Antibody changes at the surface of an SCP2 domain-containing protein

The antibody Fv described here covered a patch of helices and adjoining loops on an SCP2 domain-containing protein from Mycobacteriaceae. This surface presented prolines, histidines, leucines and a pair of neighbouring arginines. All structures and outcomes below were computed, and none came from measurement.

Target sequence: MTGFDTAWEPQWLAVVSDDAEFRLISRWTDVVLRLTDGRVDRNYRICGSTIAVADAGESAPAVTLTGSPEAWTAFLTATPEPQAHHILAMQRRREDFSIDGKTALLQNLNVLNRVMELMRTVASGYRRGAA

Starting design: VH: EVQLVQSGAEVKKPGESLKISCKGSGYTFTTSIIGWVRQMPGKGLEWMGIIFPQDSFTRYSPSFQGQVTISADKSITTAYLQWSSLKASDTAMYYCARRDLRTDTSEYHWGQGTLVTVSS VL: DIVMTQTPLSSPVTLGQPASISCRSSQSLLGSKGKNYLYWLQQRPGQPPRLLIYEASNRASGVPDRFSGSGAGTDFTLKISRVEAEDVGVYYCMQDAETPYTFGGGTKVEIK

Computed backbone of the complex, before any changes:
Amino acid sequence: MTGFDTAWEPQWLAVVSDDAEFRLISRWTDVVLRLTDGRVDRNYRICGSTIAVADAGESAPAVTLTGSPEAWTAFLTATPEPQAHHILAMQRRREDFSIDGKTALLQNLNVLNRVMELMRTVASGYRRGAA
Amino acid sequence: EVQLVQSGAEVKKPGESLKISCKGSGYTFTTSIIGWVRQMPGKGLEWMGIIFPQDSFTRYSPSFQGQVTISADKSITTAYLQWSSLKASDTAMYYCARRDLRTDTSEYHWGQGTLVTVSS
Amino acid sequence: DIVMTQTPLSSPVTLGQPASISCRSSQSLLGSKGKNYLYWLQQRPGQPPRLLIYEASNRASGVPDRFSGSGAGTDFTLKISRVEAEDVGVYYCMQDAETPYTFGGGTKVEIK
Repeated sequence: MTGFDTAWEPQWLAVVSDDAEFRLISRWTDVVLRLTDGRVDRNYRICGSTIAVADAGESAPAVTLTGSPEAWTAFLTATPEPQAHHILAMQRRREDFSIDGKTALLQNLNVLNRVMELMRTVASGYRRGAA
Repeated sequence: EVQLVQSGAEVKKPGESLKISCKGSGYTFTTSIIGWVRQMPGKGLEWMGIIFPQDSFTRYSPSFQGQVTISADKSITTAYLQWSSLKASDTAMYYCARRDLRTDTSEYHWGQGTLVTVSS
Repeated sequence: DIVMTQTPLSSPVTLGQPASISCRSSQSLLGSKGKNYLYWLQQRPGQPPRLLIYEASNRASGVPDRFSGSGAGTDFTLKISRVEAEDVGVYYCMQDAETPYTFGGGTKVEIK
């Protein structure tokens, strides 16, 4: 399944919210992140050391990460290749991965990188047996 | 201006440990790929491995896996190359090199080199 | 691993004449976005490597226009239109298309 399957989403959101590094670096963050593979399309609000699925009517996303299912699979494998390790490297190397809102991304880069890093941890473990 | 300044030359004996450094300035350290390159006396260049300083993700070339440790300290914008037990065959010039993940220019910048001499 | 093969090993050149260096890779260096992940470096005697060309054909900052890169896929060329005394050194091709990153064996340019 791609990296934003609703099956593992609650675990991912809980892991991010409980992560000490995330809580520290996101204290003053307020950003809406959209993730999509063309099929699944989800908005998340990162605000004041928390992350949650964005409610209907919340602000338009400041950052959108769009990838094919193949691009998301490459990013979310437990030990990705260097060209798939980082969303900026993905943007550089893959036609099937794009970032919209690059200014907002760079302004929030440490927070968003940590959020996506923890997604990899959860998603790669989930696929290996839903343990 | 991007600059990579490496630690000074080292003269060591076999079996000793060593950690050499590459300190960067003029760029965002956490959006970098930094690598280490060996040049044995009179020989060509060999990639040893790379690190993403943001999360310390590393990838070693196979012949260097388990032989050295590459690390980074974000708080002082510094990457390291480390041996737990040097061999005479580790005598070489070592370079660090850096590229930015963000830029649509894929330019590599190089440090000045650190000469490591290991002899009995 | 991607093997990078440079020719010639040595290129003695009369001052003011052109030089041409070839690099061949065992696999295509062309990425899905149309970029060739091939680089040319210059190492002058006693100095660190210096980037000349990135992504096959783009001159790095401060590199004179007598240096040019061309090619795609598996075949690449570095040309120096008129060799100057300061161009003496060893030239390397390098790829970062996949790990491990690899270099060619080097080409020594000398004034004859």

Residues were numbered sequentially along each chain. Each round was built on and compared with the reference, the best design up to that point.

1. Heavy-chain F57->N / light-chain D96->W made predicted binding much weaker. The CDR-H2 phenylalanine had rested on target P82 and H85, and the CDR-L3 aspartate had formed a salt bridge and a backbone hydrogen bond with target R93. The variant could not be placed reliably, and the loss of the ring could not be separated from that of the charge.

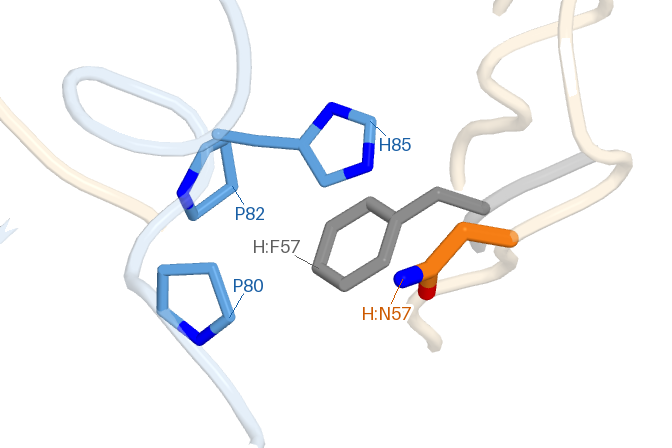
Heavy-chain F57->N laid onto the earlier pose, with the old side chain gray, the new one orange and target P80, P82 and H85 blue. Throughout, dashed lines are the polar contacts of just the one model drawn; the discussion ignores those that don't recur across predictions.

2. Heavy-chain F57->Q was predicted to be harmless but no improvement, so the reference stayed. Glutamine traded packing on target P82 and H85 for a hydrogen bond to the target A78 backbone, while heavy-chain R59 lost its salt bridge with target E81. An aromatic ring therefore seemed dispensable here.

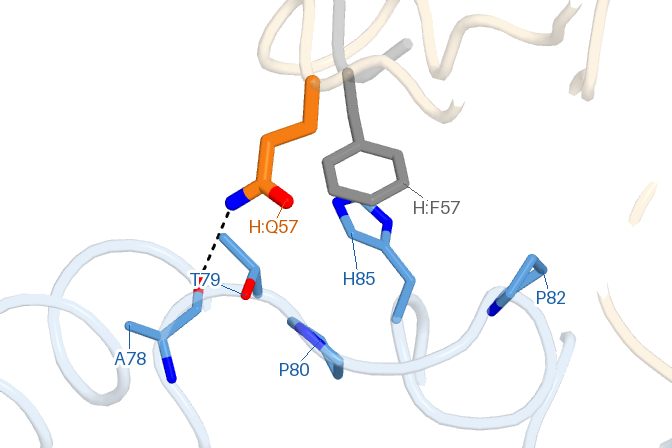
Heavy-chain F57->Q with target A78, P82 and H85.

3. Predicted binding was far weaker with heavy-chain L101->S / light-chain A97->N. The CDR-H3 leucine had lain against target H86 and L88, and the CDR-L3 alanine had hydrogen-bonded to target R93 through its backbone. No dependable complex emerged. Serine may have removed useful nonpolar contact, but neither change was tested alone.

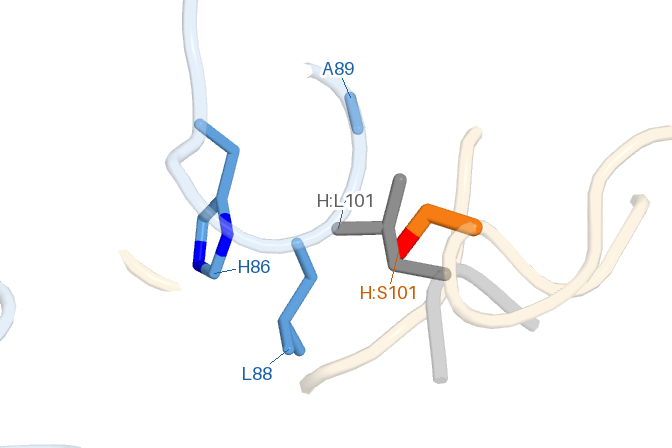
Heavy-chain L101->S with target H86, L88 and A89.

4. Light-chain K33->H / Y37->E, both in CDR-L1, was predicted to be very harmful. Lysine had hydrogen-bonded to the target Q91 backbone and stretched along R93 to E95, while tyrosine had bonded to the target R92 backbone and covered R92 and R93. The variant's placement was too uncertain to show which contacts mattered.

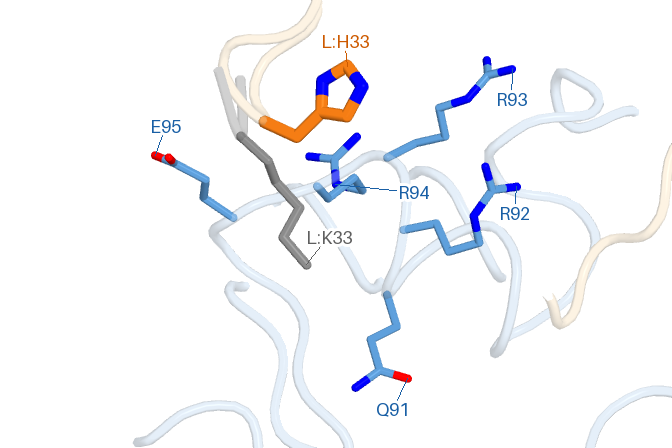
Light-chain K33->H with target Q91 to E95.

5. Heavy-chain F52->W weakened predicted binding. This CDR-H2 phenylalanine had sat against target P82, H85 and H86. The larger indole may have fitted poorly among them, although no reliable structure was available to confirm this.

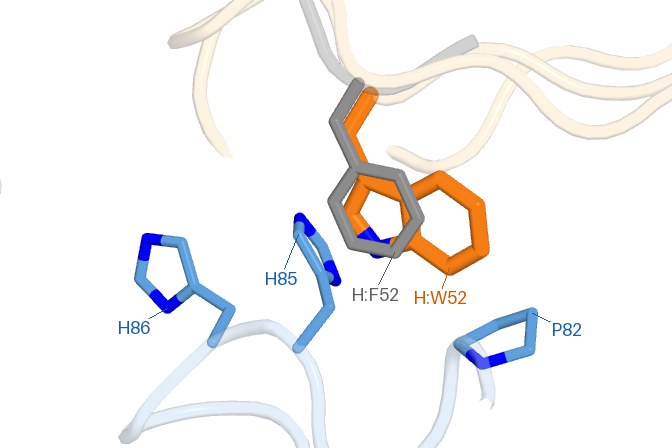
Heavy-chain F52->W with target P82, H85 and H86.

6. Heavy-chain L101->F / light-chain T99->D was predicted to be helpful, and both changes entered the reference. Phenylalanine kept leucine's contacts with target H86 and L88 and also reached A89. The CDR-L3 aspartate stayed against target P82 and added a backbone hydrogen bond to E81, despite their like charges. Heavy-chain Q54 also gained hydrogen bonds to target H86 and N113. Broader nonpolar packing was a plausible cause, but the credit belonged to the pair.

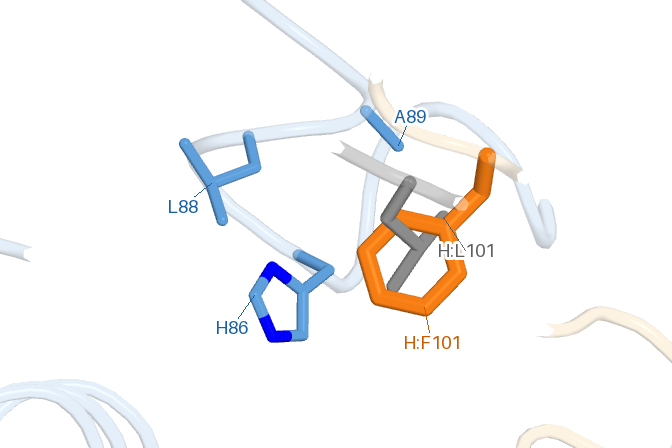
Heavy-chain L101->F with target H86, L88 and A89.

7. With heavy-chain F52->Y, predicted binding became much weaker. Phenylalanine had contacted target P82 and H85, whereas the variant had no well-defined position. Tyrosine adds only a hydroxyl, which suggested little tolerance for extra length or polarity at the ring's tip.

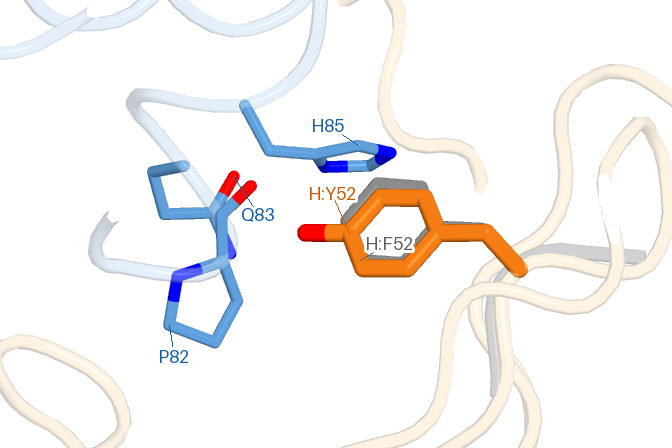
Heavy-chain F52->Y laid onto the earlier pose, with target P82, Q83 and H85.

8. Heavy-chain F101->H was predicted to be severely harmful. The phenyl ring had covered target H86, L88 and A89, and the new contacts could not be established. Histidine is smaller and more polar, so this patch probably preferred a hydrophobic partner.

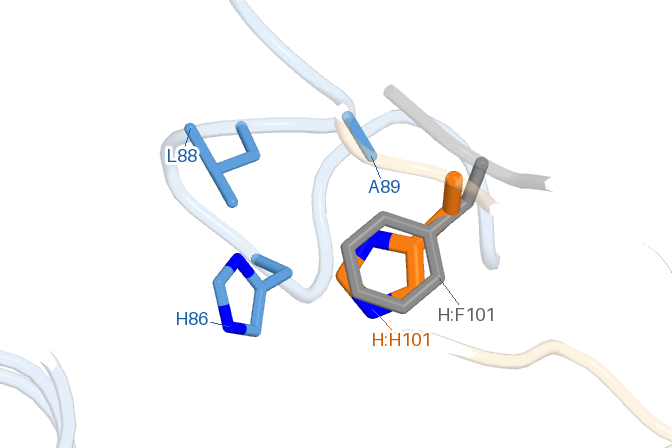
Heavy-chain F101->H with target H86, L88 and A89.

9. Heavy-chain Q54->K left predicted binding far weaker. The CDR-H2 glutamine had hydrogen-bonded to target H86, N110 and N113. An amide can both donate and accept hydrogen bonds, whereas lysine's side chain only donates, so the network may have broken. The modelled complex was too uncertain to tell.

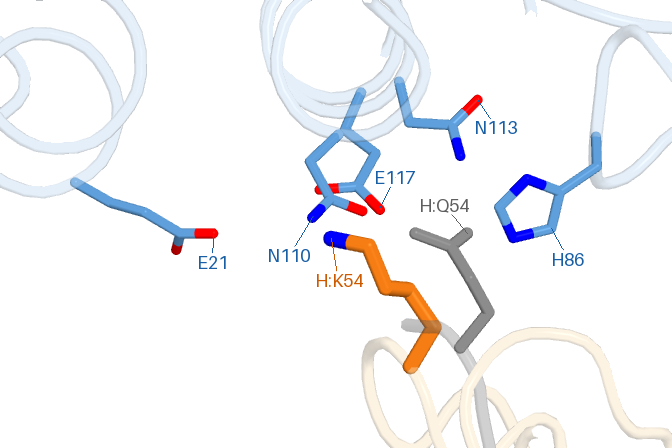
Heavy-chain Q54->K with target H86, N110 and N113.

10. Predicted binding was stronger after heavy-chain R99->L, which was carried forward. The CDR-H3 arginine had hydrogen-bonded to target Q83 but lay near the positive charge of target R93. Leucine only grazed target R92, so relief of repulsion seemed a likelier explanation than its own packing. Nearby, heavy-chain R102 gained contacts with target K102 and L106.

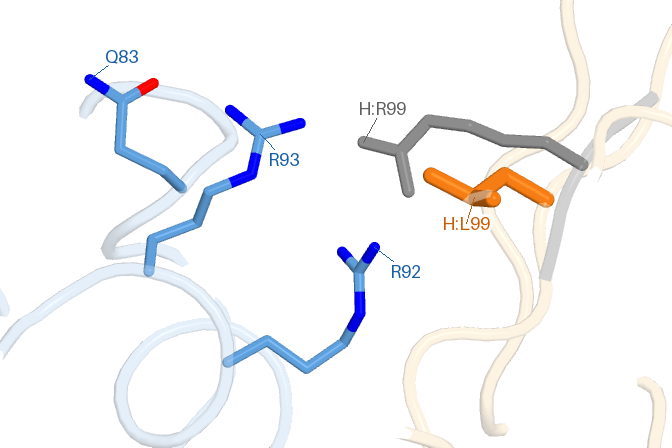
Heavy-chain R99->L with target Q83, R92 and R93.

11. Heavy-chain F52->V / light-chain Y101->F was predicted to be harmful. Valine kept contact with target H85 but lost P82, while the new CDR-L3 phenylalanine settled against P82, which tyrosine had only brushed. That gain may not have compensated for the smaller heavy-chain residue, though the two effects were not separated.

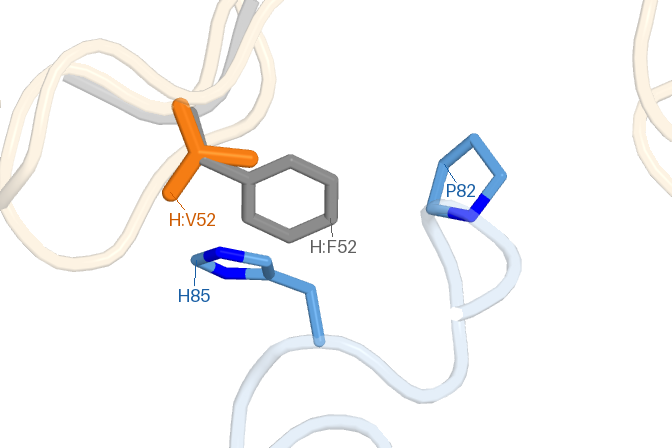
Heavy-chain F52->V with target P82 and H85.

12. Light-chain K33->H, now on its own, gave weaker predicted binding. Histidine kept the hydrogen bond to the target Q91 backbone and added others with R94 and E95, but no longer lay against R93. Heavy-chain R102 also lost its contacts with target K102 and L106. The new bonds apparently did not offset these losses.

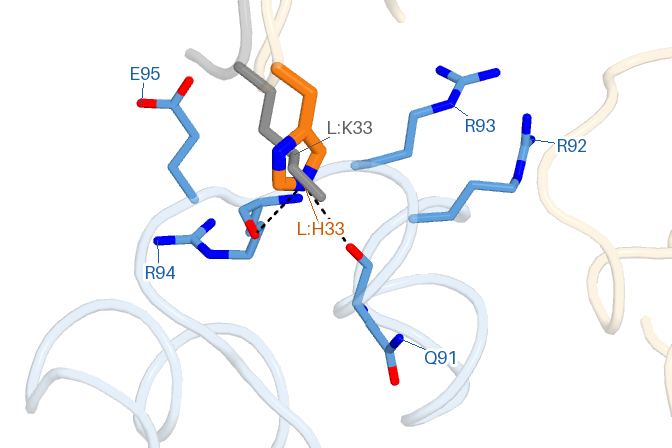
Light-chain K33->H with target Q91 to E95.

13. Predicted binding weakened with heavy-chain Q54->F / light-chain D96->T. Phenylalanine retained contact with target N113 and added H85 and H86. Threonine hydrogen-bonded to target R93 but could not preserve aspartate's salt bridge. The lost charge pairing may have outweighed the extra packing, although either change could have been responsible.

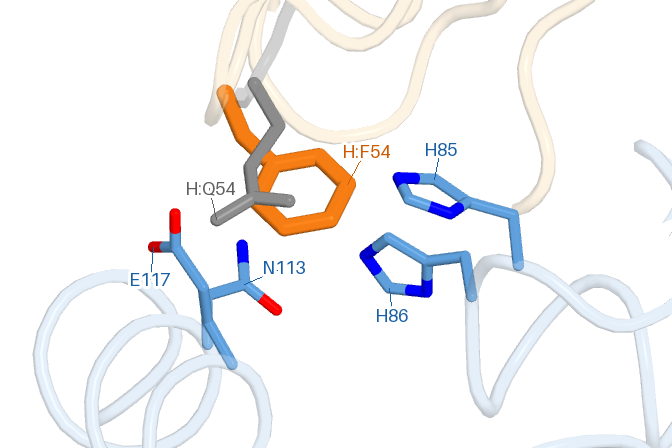
Heavy-chain Q54->F with target H85, H86 and N113.

14. Heavy-chain S106->W was predicted to be harmful. The CDR-H3 serine had hydrogen-bonded to target R92, whereas tryptophan found no consistent partner on the target. Heavy-chain T103 also lost its backbone hydrogen bond to R92, suggesting that the bulky ring disturbed the loop's fit around this arginine.

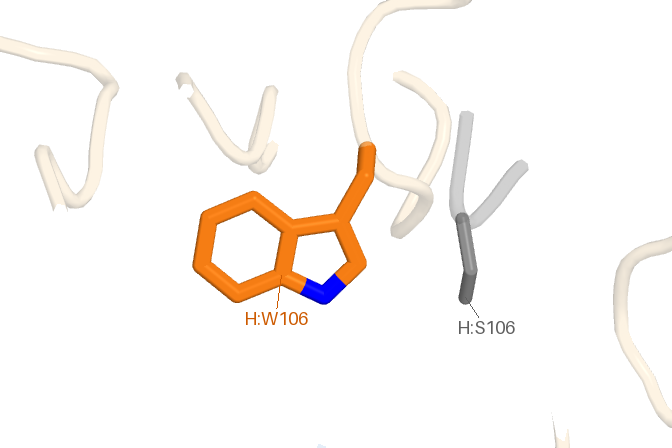
Heavy-chain S106->W, with the old binder laid onto the new pose and no target residue near enough to draw.

15. Heavy-chain R102->L strengthened predicted binding and joined the reference. The CDR-H3 arginine had touched target L106 and hydrogen-bonded through its backbone to target K102. Leucine instead nestled against target L88, K102 and L106, plausibly a better match for two leucines and a positively charged lysine. The antibody also shifted, bringing heavy-chain T28 onto target L106 and moving heavy-chain F52 off target P82 and onto H86 and L88.

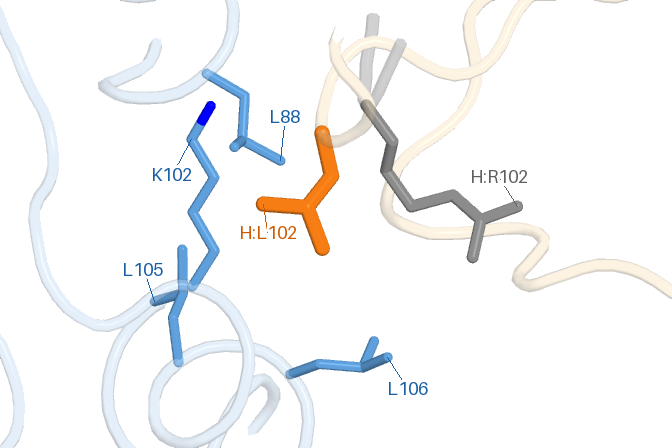
Heavy-chain R102->L with target L88, K102, L105 and L106.

16. Heavy-chain F52->Y, repeated on this reference, was predicted to be very harmful. Tyrosine hydrogen-bonded to the target P82 backbone and kept H85 and H86, but lost L88. The antibody moved, and heavy-chain L102 left target L88 and K102. Satisfying the hydroxyl may have come at the expense of hydrophobic packing.

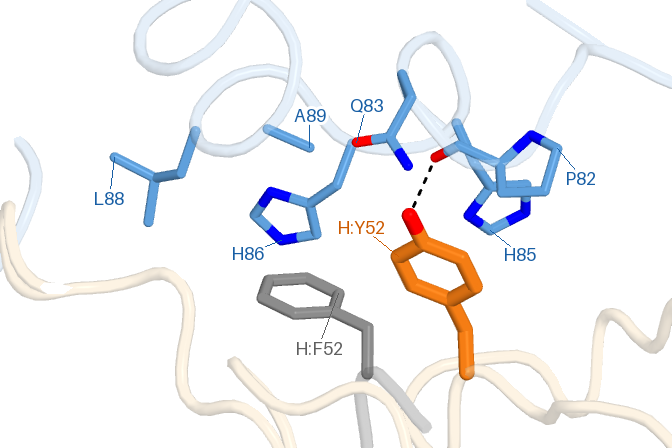
Heavy-chain F52->Y with target P82, H85, H86 and L88.

17. For heavy-chain D55->S / S106->D, predicted binding was weaker. The CDR-H2 aspartate's hydrogen bond to target H85 gave way to a glancing contact, while position 106 exchanged its hydrogen bond to target R92 for a salt bridge. The hydrogen bond from heavy-chain Q54 moved from target N113 to N110. Losing the H85 bond may have been costly, but neither change was isolated.

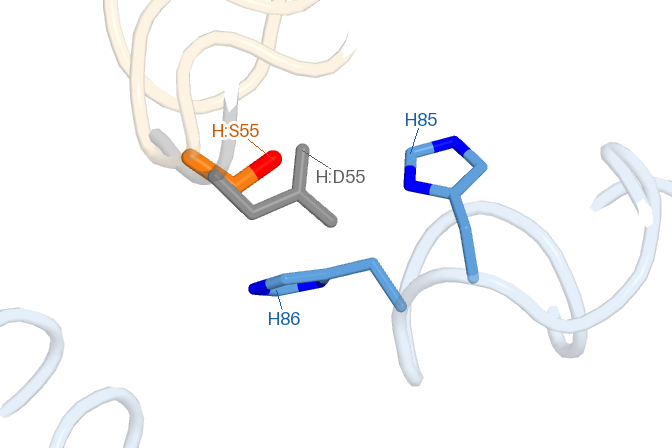
Heavy-chain D55->S with target H85 and H86.

The best design carried heavy-chain R99->L / L101->F / R102->L and light-chain T99->D. Its predicted binding was much stronger than that of the starting design, and its interface was modelled with moderate confidence.

Final design: VH: EVQLVQSGAEVKKPGESLKISCKGSGYTFTTSIIGWVRQMPGKGLEWMGIIFPQDSFTRYSPSFQGQVTISADKSITTAYLQWSSLKASDTAMYYCARLDFLTDTSEYHWGQGTLVTVSS VL: DIVMTQTPLSSPVTLGQPASISCRSSQSLLGSKGKNYLYWLQQRPGQPPRLLIYEASNRASGVPDRFSGSGAGTDFTLKISRVEAEDVGVYYCMQDAEDPYTFGGGTKVEIK

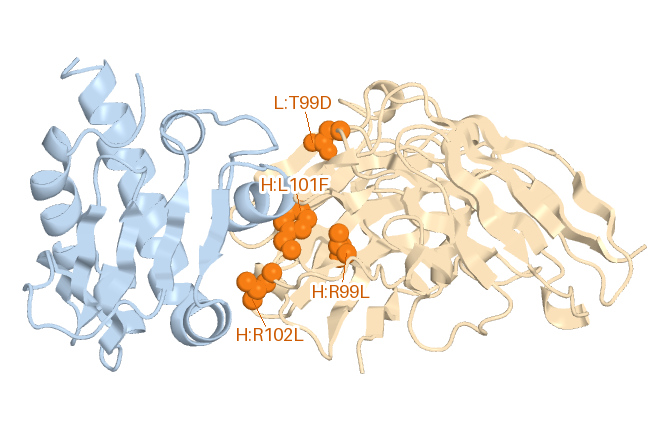
The final complex, with the target pale blue, the binder pale orange and the side chains that differ from the start as orange spheres.

Overall, the predictions favored a hydrophobic CDR-H3, with heavy-chain F101 over target L88 and A89 and heavy-chain L102 against target L88, K102 and L106. Near the target's arginine pair, they preferred leucine to arginine at heavy-chain position 99. Target R92 was held by polar partners: heavy-chain S106 and light-chain Y37, Y39 and D96, the last having paired earlier with target R93. In CDR-H2, the predictions favored heavy-chain F52 against target H85, H86 and L88, supported by hydrogen bonds from heavy-chain Q54 to target N113 and from heavy-chain D55 to target H85. Heavy-chain position 57 accepted either phenylalanine or glutamine when tested.

The predictions argued against tyrosine or tryptophan at heavy-chain position 52, lysine at 54, histidine at 101 and tryptophan at 106, and against histidine at light-chain position 33. Light-chain D96 also seemed worth keeping, although it was only ever replaced alongside another change.